User: The target is a bacterial Smr domain-containing protein, and the site mixes charged side chains with greasy ones. How can a nanobody cover such a surface when burying polar groups costs them their water?

Target: MADVSDGRDEPVILPIEDSLDLHAFAPRDIPSVVDEYLRAARQRGLGEVRLIHGRGTGAQRAVVQSLLAAHPLVARFFDAPPERGGWGATVVVLKA

Starting nanobody: EVQLVESGGGLVQPGGSLRLSCAASGFTFSDYFMSWVRQAPGKGLEWVSYIGAGGGYANYADSVKGRFTISRDNSKNTLYLQMNSLRAEDTASYYCARYLISRGILDVWGQGTLVTVSS

Structure prediction before any mutation:
């Protein structure tokens, strides 16, 4: 297909950040959000990302980490160190 | 032929709402991330939002977070932008674009729909 864009030399830069705040999404959407974010991050060449789910009762942390344990692109994950959110965030290392 | 056609632009008062649509054809819509980009009169392009292929992941520019919502209906090959609490600075031509995420570019663009926010 021919490219019908405006032909500008400078592309519009769309950010794929190395962290994602999950509070912005409805709980029912979290599984699809995590899956799509990890795939986008991997495709952009990120090796490590951080998912921010909050501390609360730990329920959202448990849901997120269960999704990560089953995800095909995830090599390993762990609670963030205290200075990066502690157990209110999870660090995800993606497979190469 | 790959086509994106925006609609729903118009004149709206500050504080008002507007919903833009983008009809897609000529490609498998459900395989692609999609994006909205805007250009205010006399200004450069500003990225607004993008959404993942399945509709679960979305991201927004800080200037529109909390006011705009991107969505899609893959059964209708249509991308949407719900714009609430509109302000004069939201006045722009709004473009629907196909996001080729592996290359970080917008490779197919619509012709735009004009949104004017004015009292």
């Amino acid at each position: 297909m021919a490219d019908v864009s405006d032909g500008r030399d400078e592309p519009v830069i769309l950010p794929i950040e190395d962290s994602l705040d999950l509070h912005a999404f409805a709980p029912r959407d979290i599984p699809s959000v995590v899956d799509e974010y990890l795939r986008a991050a991997r495709q952009r060449g990120l090796g490590e990302v951080r998912l921010i789910h909050g501390r609360g009762t730990g329920a959202q942390r448990a849901v997120v980490q269960s999704l990560l344990a089953a995800h095909p692109l995830v090599a390993r994950f762990f609670d963030a160190p205290p200075e990066r959110g502690g157990w209110g965030a999870t660090v995800v290392v993606l497979k190469a | 032929e790959v086509q994106l056609v925006e609609s729903g632009g118009g004149l709206v008062q500050p504080g008002g709402s507007l919903r833009l649509s983008c009809a897609a054809s000529g490609f498998t819509f459900s395989d692609y991330f999609m994006s909205w980009v805007r250009q205010a009169p006399g200004k450069g392009l500003e990225w607004v939002s993008y959404i993942g292929a399945g509709g679960g992941y979305a991201n927004y520019a800080d200037s529109v977070k909390g006011r705009f919502t991107i969505s899609r209906d893959n059964s209708k090959n249509t991308l949407y932008l719900q714009m609430n609490s509109l302000r004069a600075e939201d006045t722009a031509s709004y473009y629907c674009a196909r996001y080729l995420i592996s290359r970080g570019i917008l490779d197919v663009w619509g012709q735009g729909t004009l949104v004017t926010v004015s009292s």

Advisor: In general, it has to fit the nonpolar patches while offering buried polar groups new partners. All structures and binding effects here are computed estimates, presumably reasonable, rather than measurements. The starting design, our first running best, has no reliable predicted placement on the target. Numbering is sequential along each chain, not by an antibody scheme.

User: Give me a call on G52K/A53I/Y57H: keep, cut, or indifferent?

Advisor: Cut; predicted binding worsens. This step adds a positive charge and a branched side chain to the binder's CDR2 loop and trades its tyrosine for histidine. Neither design docks convincingly, so contacts cannot explain the loss.

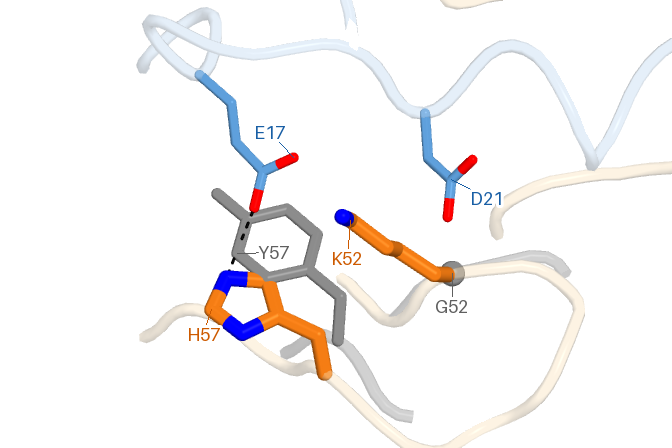
Y57H and G52K near target Glu17 and Asp21, the old binder laid onto the new pose, with old side chains gray, new ones orange and target residues blue. Only one of the repeated predictions is pictured each time, with dashes for its possible hydrogen bonds; the text counts only contacts that most of the models share.

User: What happens to binding if we go with Y50G/A58S/V108I?

Advisor: It is predicted to weaken. CDR2 loses an aromatic ring and gains a serine, while CDR3 position 108 grows slightly. With no dependable pose, the cause stays open.

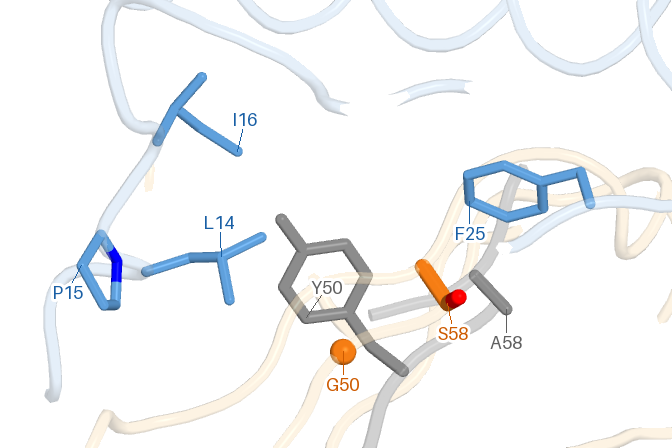
Y50G and A58S with target Leu14, Pro15, Ile16 and Phe25.

User: Estimate whether G54V/Y57L/N59L improves, impairs, or maintains binding.

Advisor: It likely improves, and a credible pose emerges. In CDR2, Val54 rests against Glu36 of the target's helix, Leu57 meets target Leu20 and Tyr37, and Leu59 also covers Leu20. The backbones of Val54 and Leu57 hydrogen-bond to Glu36. Aliphatic side chains plausibly suit this nonpolar patch while the backbone satisfies the neighbouring acid, though no single change can take credit. All three enter the running best.

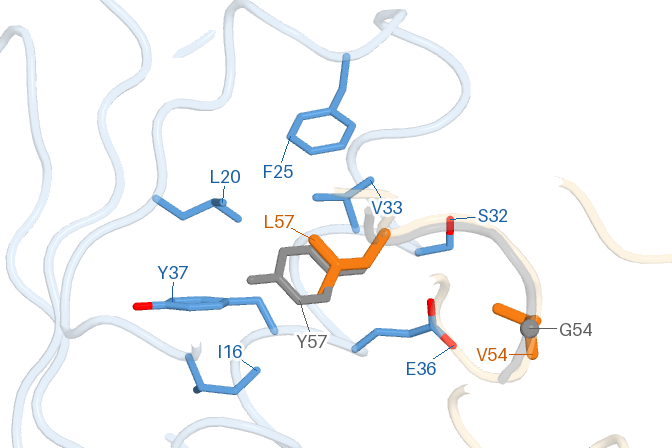
Y57L and G54V with target Leu20, Phe25, Glu36 and Tyr37.

User: Does the A58Y/Y99D/D107N variant bind more tightly than the running best does?

Advisor: No, less tightly, by prediction. Tyr99 in CDR3 lies against target Leu14 and Ile16 and hydrogen-bonds to Arg44, whereas binder Ala58 and Asp107 make little contact. The variant has no clear pose. Aspartate could pair with arginine, but probably cannot replace the ring's packing.

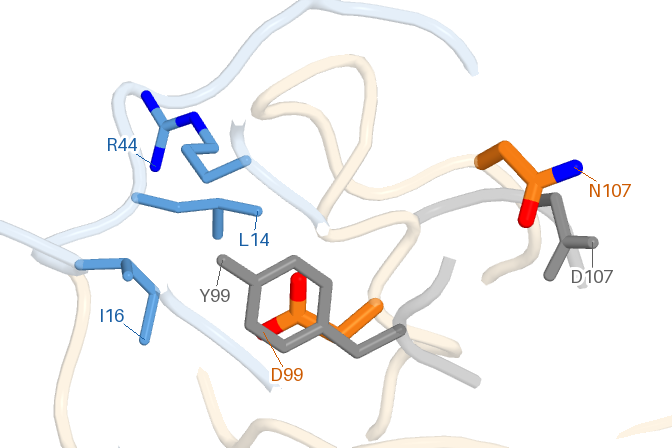
Y99D and D107N with target Leu14, Ile16 and Arg44.

User: Keep, cut, or indifferent on Y99L/I101H/L106W?

Advisor: Cut; modelled binding worsens sharply, and the placement becomes uncertain. Besides removing Tyr99, this step replaces binder Ile101, which sits against target Ala40, Gln43 and Arg44, and binder Leu106, which meets Leu14. A more polar histidine and a bulky tryptophan may fit those spots poorly.

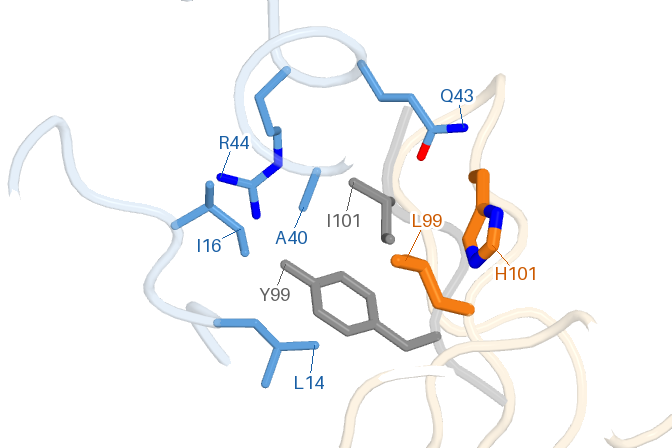
I101H and Y99L laid onto the earlier pose, with target Leu14, Ile16, Ala40 and Arg44.

User: What happens with V54I/L57E?

Advisor: Predicted binding gets much weaker, with no trustworthy pose. Binder position 54 grows only slightly, but glutamate brings a charge where Leu57 covers target Leu20 and Tyr37. Burying an acid so near target Glu36 is the likelier problem.

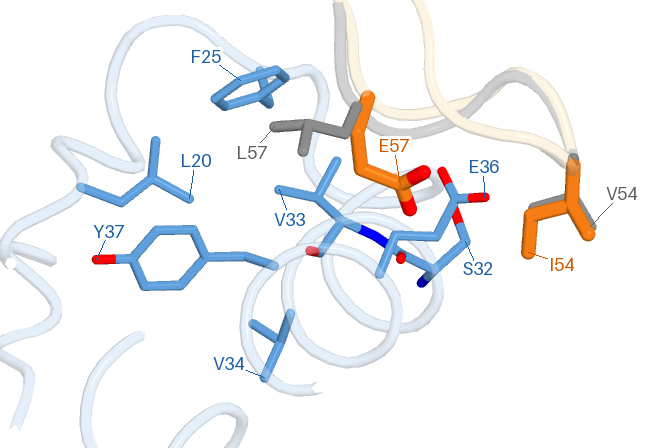
L57E and V54I laid onto the earlier pose, with target Leu20, Glu36 and Tyr37.

User: Would you expect G52N/Y99S to improve, impair, or maintain binding?

Advisor: It likely impairs it greatly. Binder Gly52 only grazes target Glu36, and asparagine may crowd that spot. Serine keeps a hydroxyl at 99 but presumably cannot span target Leu14, Ile16 and Arg44 as tyrosine does. No clear pose remains.

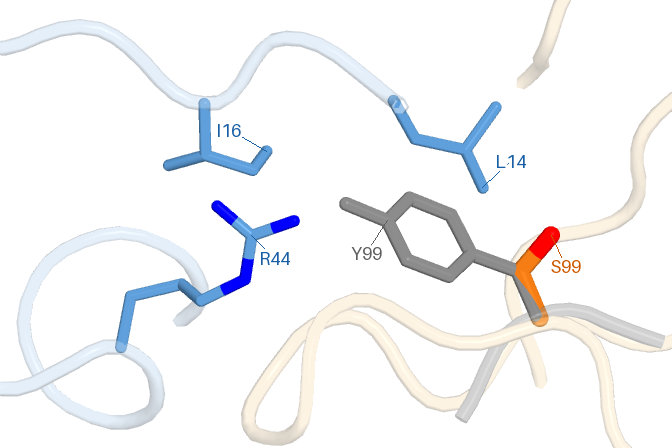
Y99S laid onto the earlier pose, with target Leu14, Ile16 and Arg44.

User: Does G56A/L57Y/S102L bind more tightly than the running best?

Advisor: No, it is modelled as weaker, without a settled placement. The backbone of binder Gly56 bonds to target Glu36, possibly in a shape alanine disfavors, and the restored tyrosine may be too large for Leu57's niche. Binder Ser102, which just brushes target Gln43, has little contact to lose.

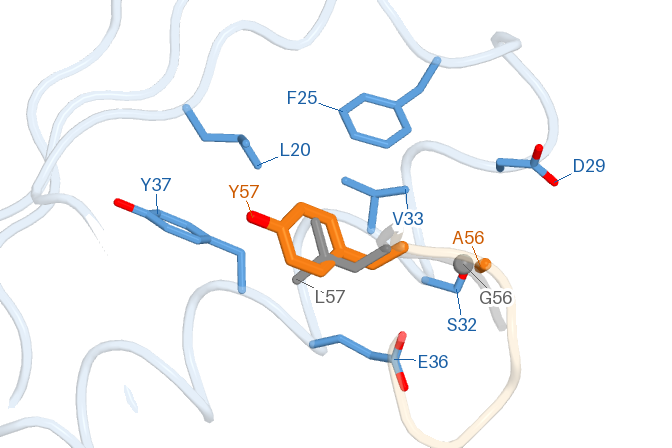
L57Y and G56A laid onto the earlier pose, with target Leu20, Phe25, Glu36 and Tyr37.

User: Give me a call on Y50D/L59N.

Advisor: Cut; predicted binding falls steeply and the pose is unreliable. Binder Tyr50 lies over target Pro15 and Ile16 and hydrogen-bonds to the Pro15 backbone, while Leu59 covers target Leu20. Small polar replacements probably leave these greasy surfaces poorly matched.

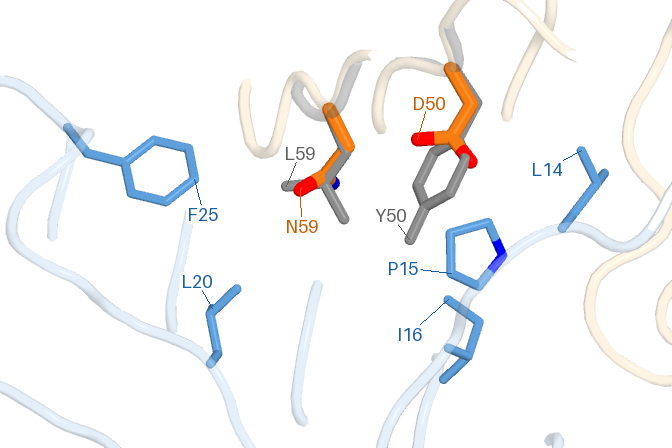
Y50D and L59N laid onto the earlier pose, with target Pro15, Ile16 and Leu20.

User: What happens if we go with G55S/L57S/Y99R?

Advisor: Binding is computed to be far weaker, with no firm placement. Binder Gly55 hardly reaches target Glu36, but the other changes remove the packing of Leu57 and Tyr99. Arginine at 99 might also repel target Arg44, the tyrosine's hydrogen-bond partner.

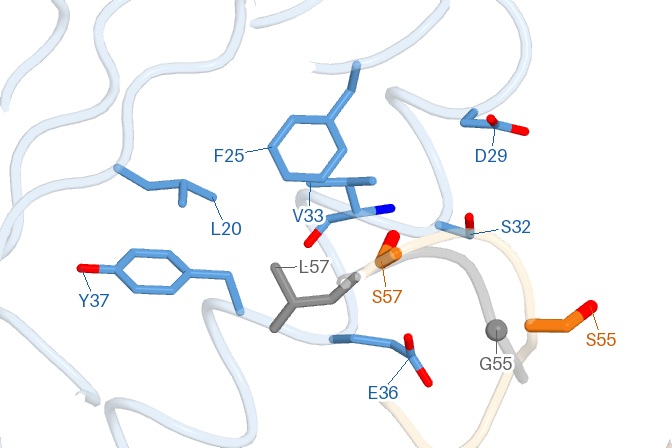
L57S and G55S laid onto the earlier pose, with target Leu20, Ser32, Glu36 and Tyr37.

User: Estimate the effect of G52F/V54W/S102N.

Advisor: It likely impairs binding severely. Binder Gly52 and Val54 both sit by target Glu36, and two large rings could push CDR2 off that helix. Ser102 in CDR3 makes only marginal contact. The variant's pose is too uncertain to confirm a clash.

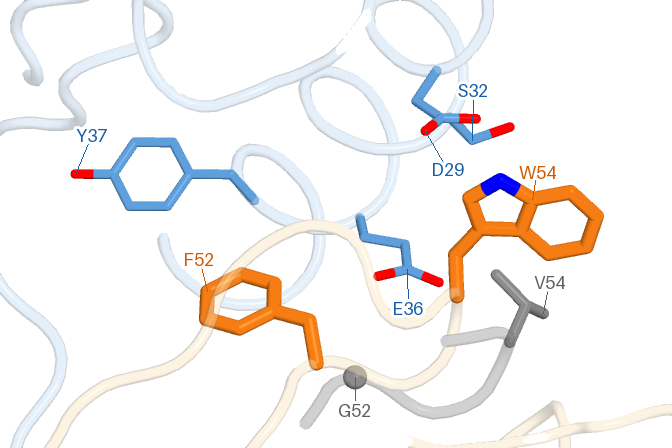
V54W and G52F with target Asp29, Ser32, Glu36 and Tyr37.

User: Is A53V/L57P/G104A a tighter binder than the running best?

Advisor: No, it is predicted to be much weaker and no longer docks clearly. Binder Ala53 and Leu57 both bond to target Glu36 through their backbones. Proline has no amide hydrogen to donate, so it plausibly disrupts that arrangement. Binder Gly104 merely skims target Arg44.

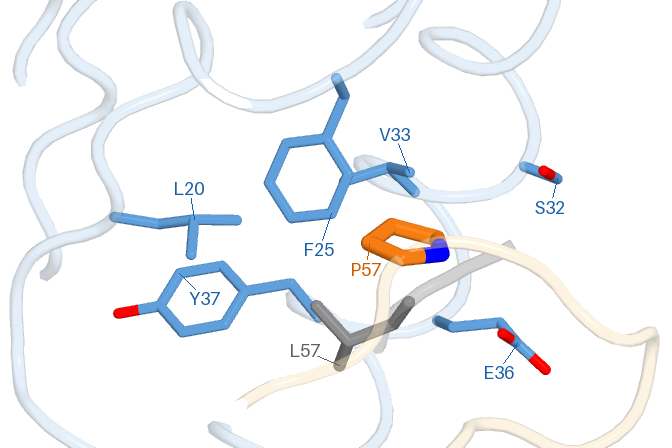
L57P laid onto the earlier pose, with target Leu20, Glu36 and Tyr37.

User: Keep, cut, or indifferent on G52P/Y99P/L106V?

Advisor: Cut; expected binding is far worse, and the pose is doubtful. Prolines may distort both binder loops, while removing Tyr99's ring and shortening Leu106 probably uncovers target Leu14, which both contact.

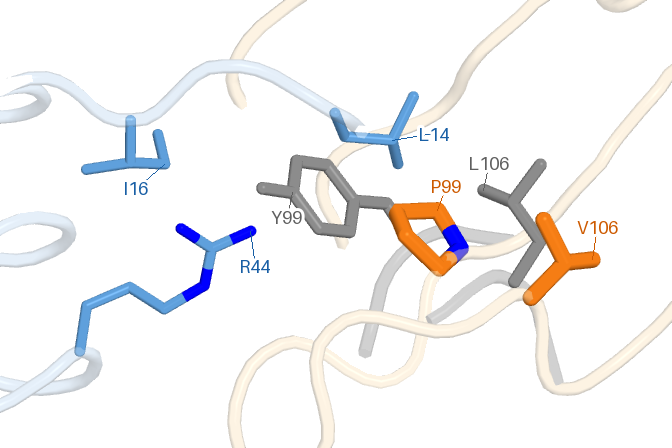
Y99P and L106V laid onto the earlier pose, with target Leu14, Ile16 and Arg44.

User: What happens to binding with G55S/R103N?

Advisor: It improves greatly in the prediction. Where glycine hardly made contact, binder Ser55 nestles against target Ser32, Val33 and Glu36, bonding to Glu36 through both backbone and hydroxyl. Binder Arg103 had no stable partner, and Asn103 lightly touches target Ile13 and Arg44.

Elsewhere, binder Gly104 gains a backbone-to-backbone hydrogen bond with target Leu14, Phe33 reaches target Glu36, and Leu57 reaches target Val33. Binder Gly56 loses its hydrogen bond, and Val54 and Leu45 lose packing. Either the serine's bonds or a resettled CDR3 could explain the gain. Both changes join the running best.

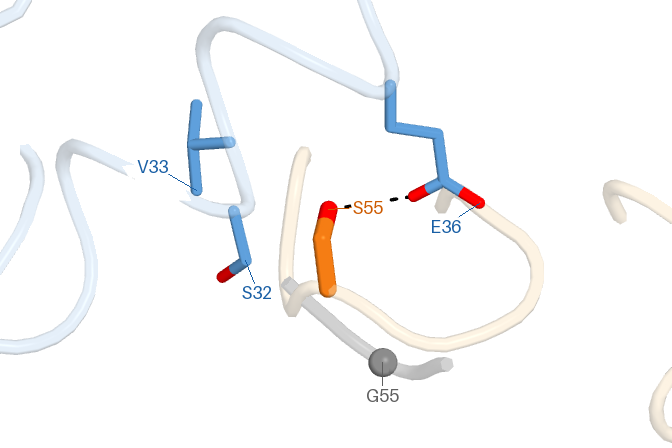
G55S with target Ser32, Val33 and Glu36.

User: Estimate whether V54L/N103R improves, impairs, or maintains binding.

Advisor: It likely impairs it greatly, although the pose survives. Binder Leu54 keeps the backbone bond to target Glu36, and Arg103 grazes target Arg44. Binder Ser55 and Leu57 lose target Val33, while Leu57 gains Phe25. Repulsion between the arginines is possible, but these small shifts do not clearly explain so large a drop.

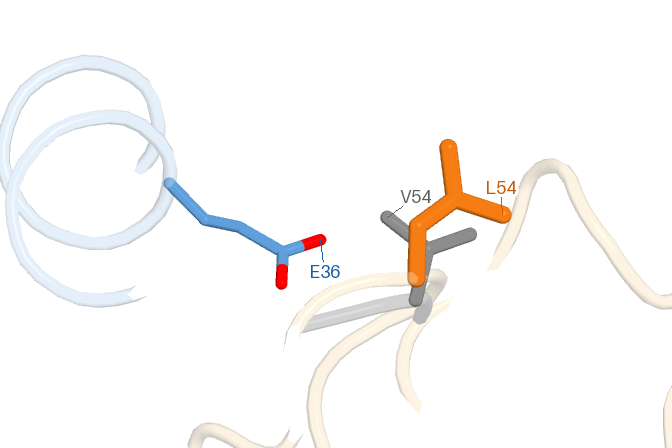
V54L with target Glu36.

User: Does F33R/G52H/Y99D bind more tightly than the running best?

Advisor: No, far less tightly as modelled, with no convincing pose. Phe33 in CDR1 lies against target Glu36 and Ala40. Binder Tyr99 now covers target Leu14 and bonds to its backbone and to Arg44. Swapping both rings for charges probably sacrifices that packing, and histidine may crowd position 52.

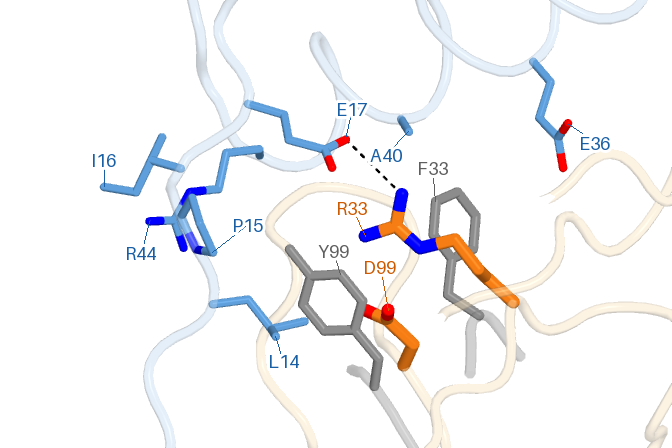
Y99D and F33R with target Leu14, Glu36, Ala40 and Arg44.

User: What is your call on G52R/G56F/N103I?

Advisor: Cut; predicted binding drops heavily and the placement is unresolved. All three binder residues touch the target only lightly beforehand, so lost contacts explain little. The two glycines may instead let CDR2 turn closely against the helix, which bulky replacements would hinder.

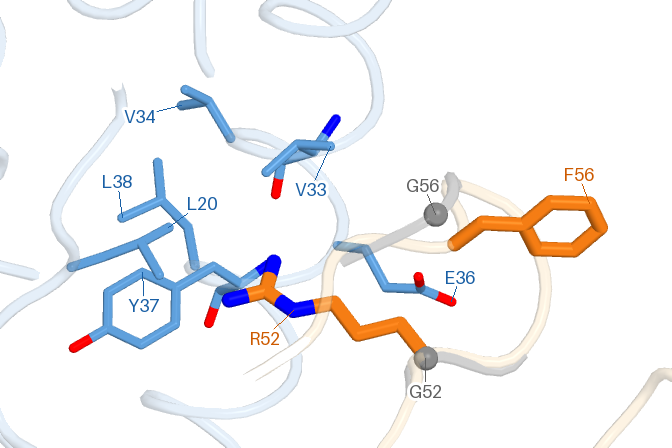
G52R and G56F laid onto the earlier pose, with target Leu20, Val33, Glu36 and Tyr37.

User: What happens if we go with V54L/L100D?

Advisor: Computed binding gets much weaker, and no reliable pose is found. Binder Val54 bonds to target Glu36 through its backbone, which leucine could also do, and Leu100 in CDR3 has no lasting target contact. The contacts leave this loss unexplained.

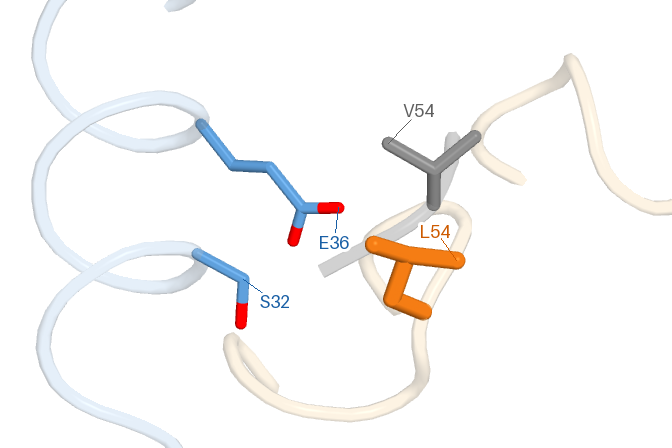
V54L with target Ser32 and Glu36.

User: Estimate whether V54L/S55G/L100D improves, impairs, or maintains binding.

Advisor: It likely improves, and all three changes are carried forward. Binder Leu54 keeps the backbone bond to target Glu36 and adds packing against Ser32. Gly55 gives up the serine's contacts, and position 100 still has no steady partner. The pose shifts: binder Leu45, Trp47 and Tyr50 gain target Gly7, Pro15 and Leu14 respectively, while binder Tyr99 and Gly104 lose their bonds to the Leu14 backbone.

Only S55G separates this step from the previous one, so glycine is strongly favored alongside Leu54 and Asp100. Perhaps its flexibility lets the loop accommodate the longer leucine.

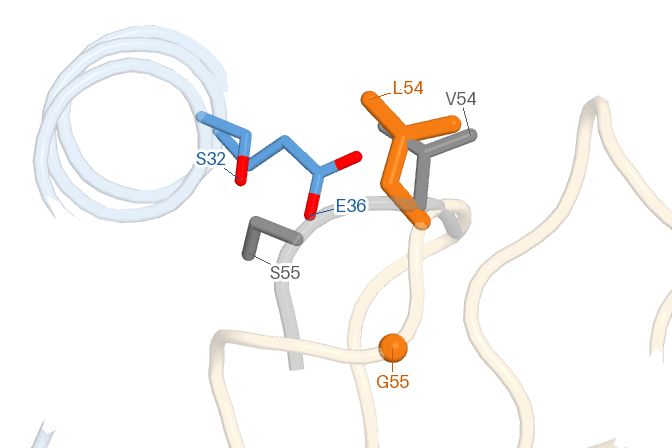
S55G and V54L with target Ser32 and Glu36, the old binder laid onto the new pose.

User: Which design is best overall?

Advisor: The one just reached, carrying G54L/Y57L/N59L/L100D/R103N relative to the start. Its predicted binding is far better than the starting design's, and its interface is confidently modelled.

Final nanobody: EVQLVESGGGLVQPGGSLRLSCAASGFTFSDYFMSWVRQAPGKGLEWVSYIGALGGLALYADSVKGRFTISRDNSKNTLYLQMNSLRAEDTASYYCARYDISNGILDVWGQGTLVTVSS

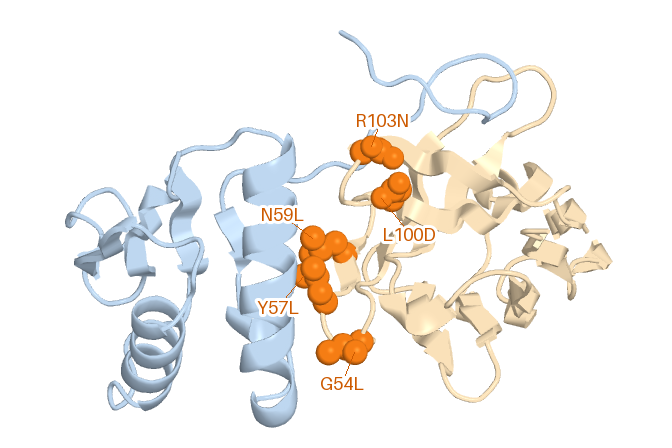
The whole final complex, with the target pale blue, the binder pale orange and side chains that differ from the start as orange spheres.

User: What does this target want from a binder?

Advisor: The predictions favor a CDR2 that offers backbone hydrogen bonds to target Glu36, here from Ala53 and Leu54, with aliphatic packing alongside. Binder Leu57 is central, contacting target Leu20, Phe25, Val33, Glu36 and Tyr37, and Leu59 helps cover Leu20.

They also favor aromatic and aliphatic cover for the target loop from Val12 to Ile16, supplied by binder Tyr50, Tyr99 and Leu106 and framework Leu45, Trp47 and Trp109. Binder Phe33 and Ile101 meet the helix around target Ala40, and the backbones of Ser102 and Gly110 bond to target Gln43 and Arg8.

They disfavor replacing binder Gly52 or Gly56, and putting charges, small polar residues or proline at 57 or 99, although those changes always come with others. Asparagine at 103 accompanies the best designs but is never tested alone. Positions 54 and 55 are best chosen together: the favored designs pair valine with serine, or leucine with glycine.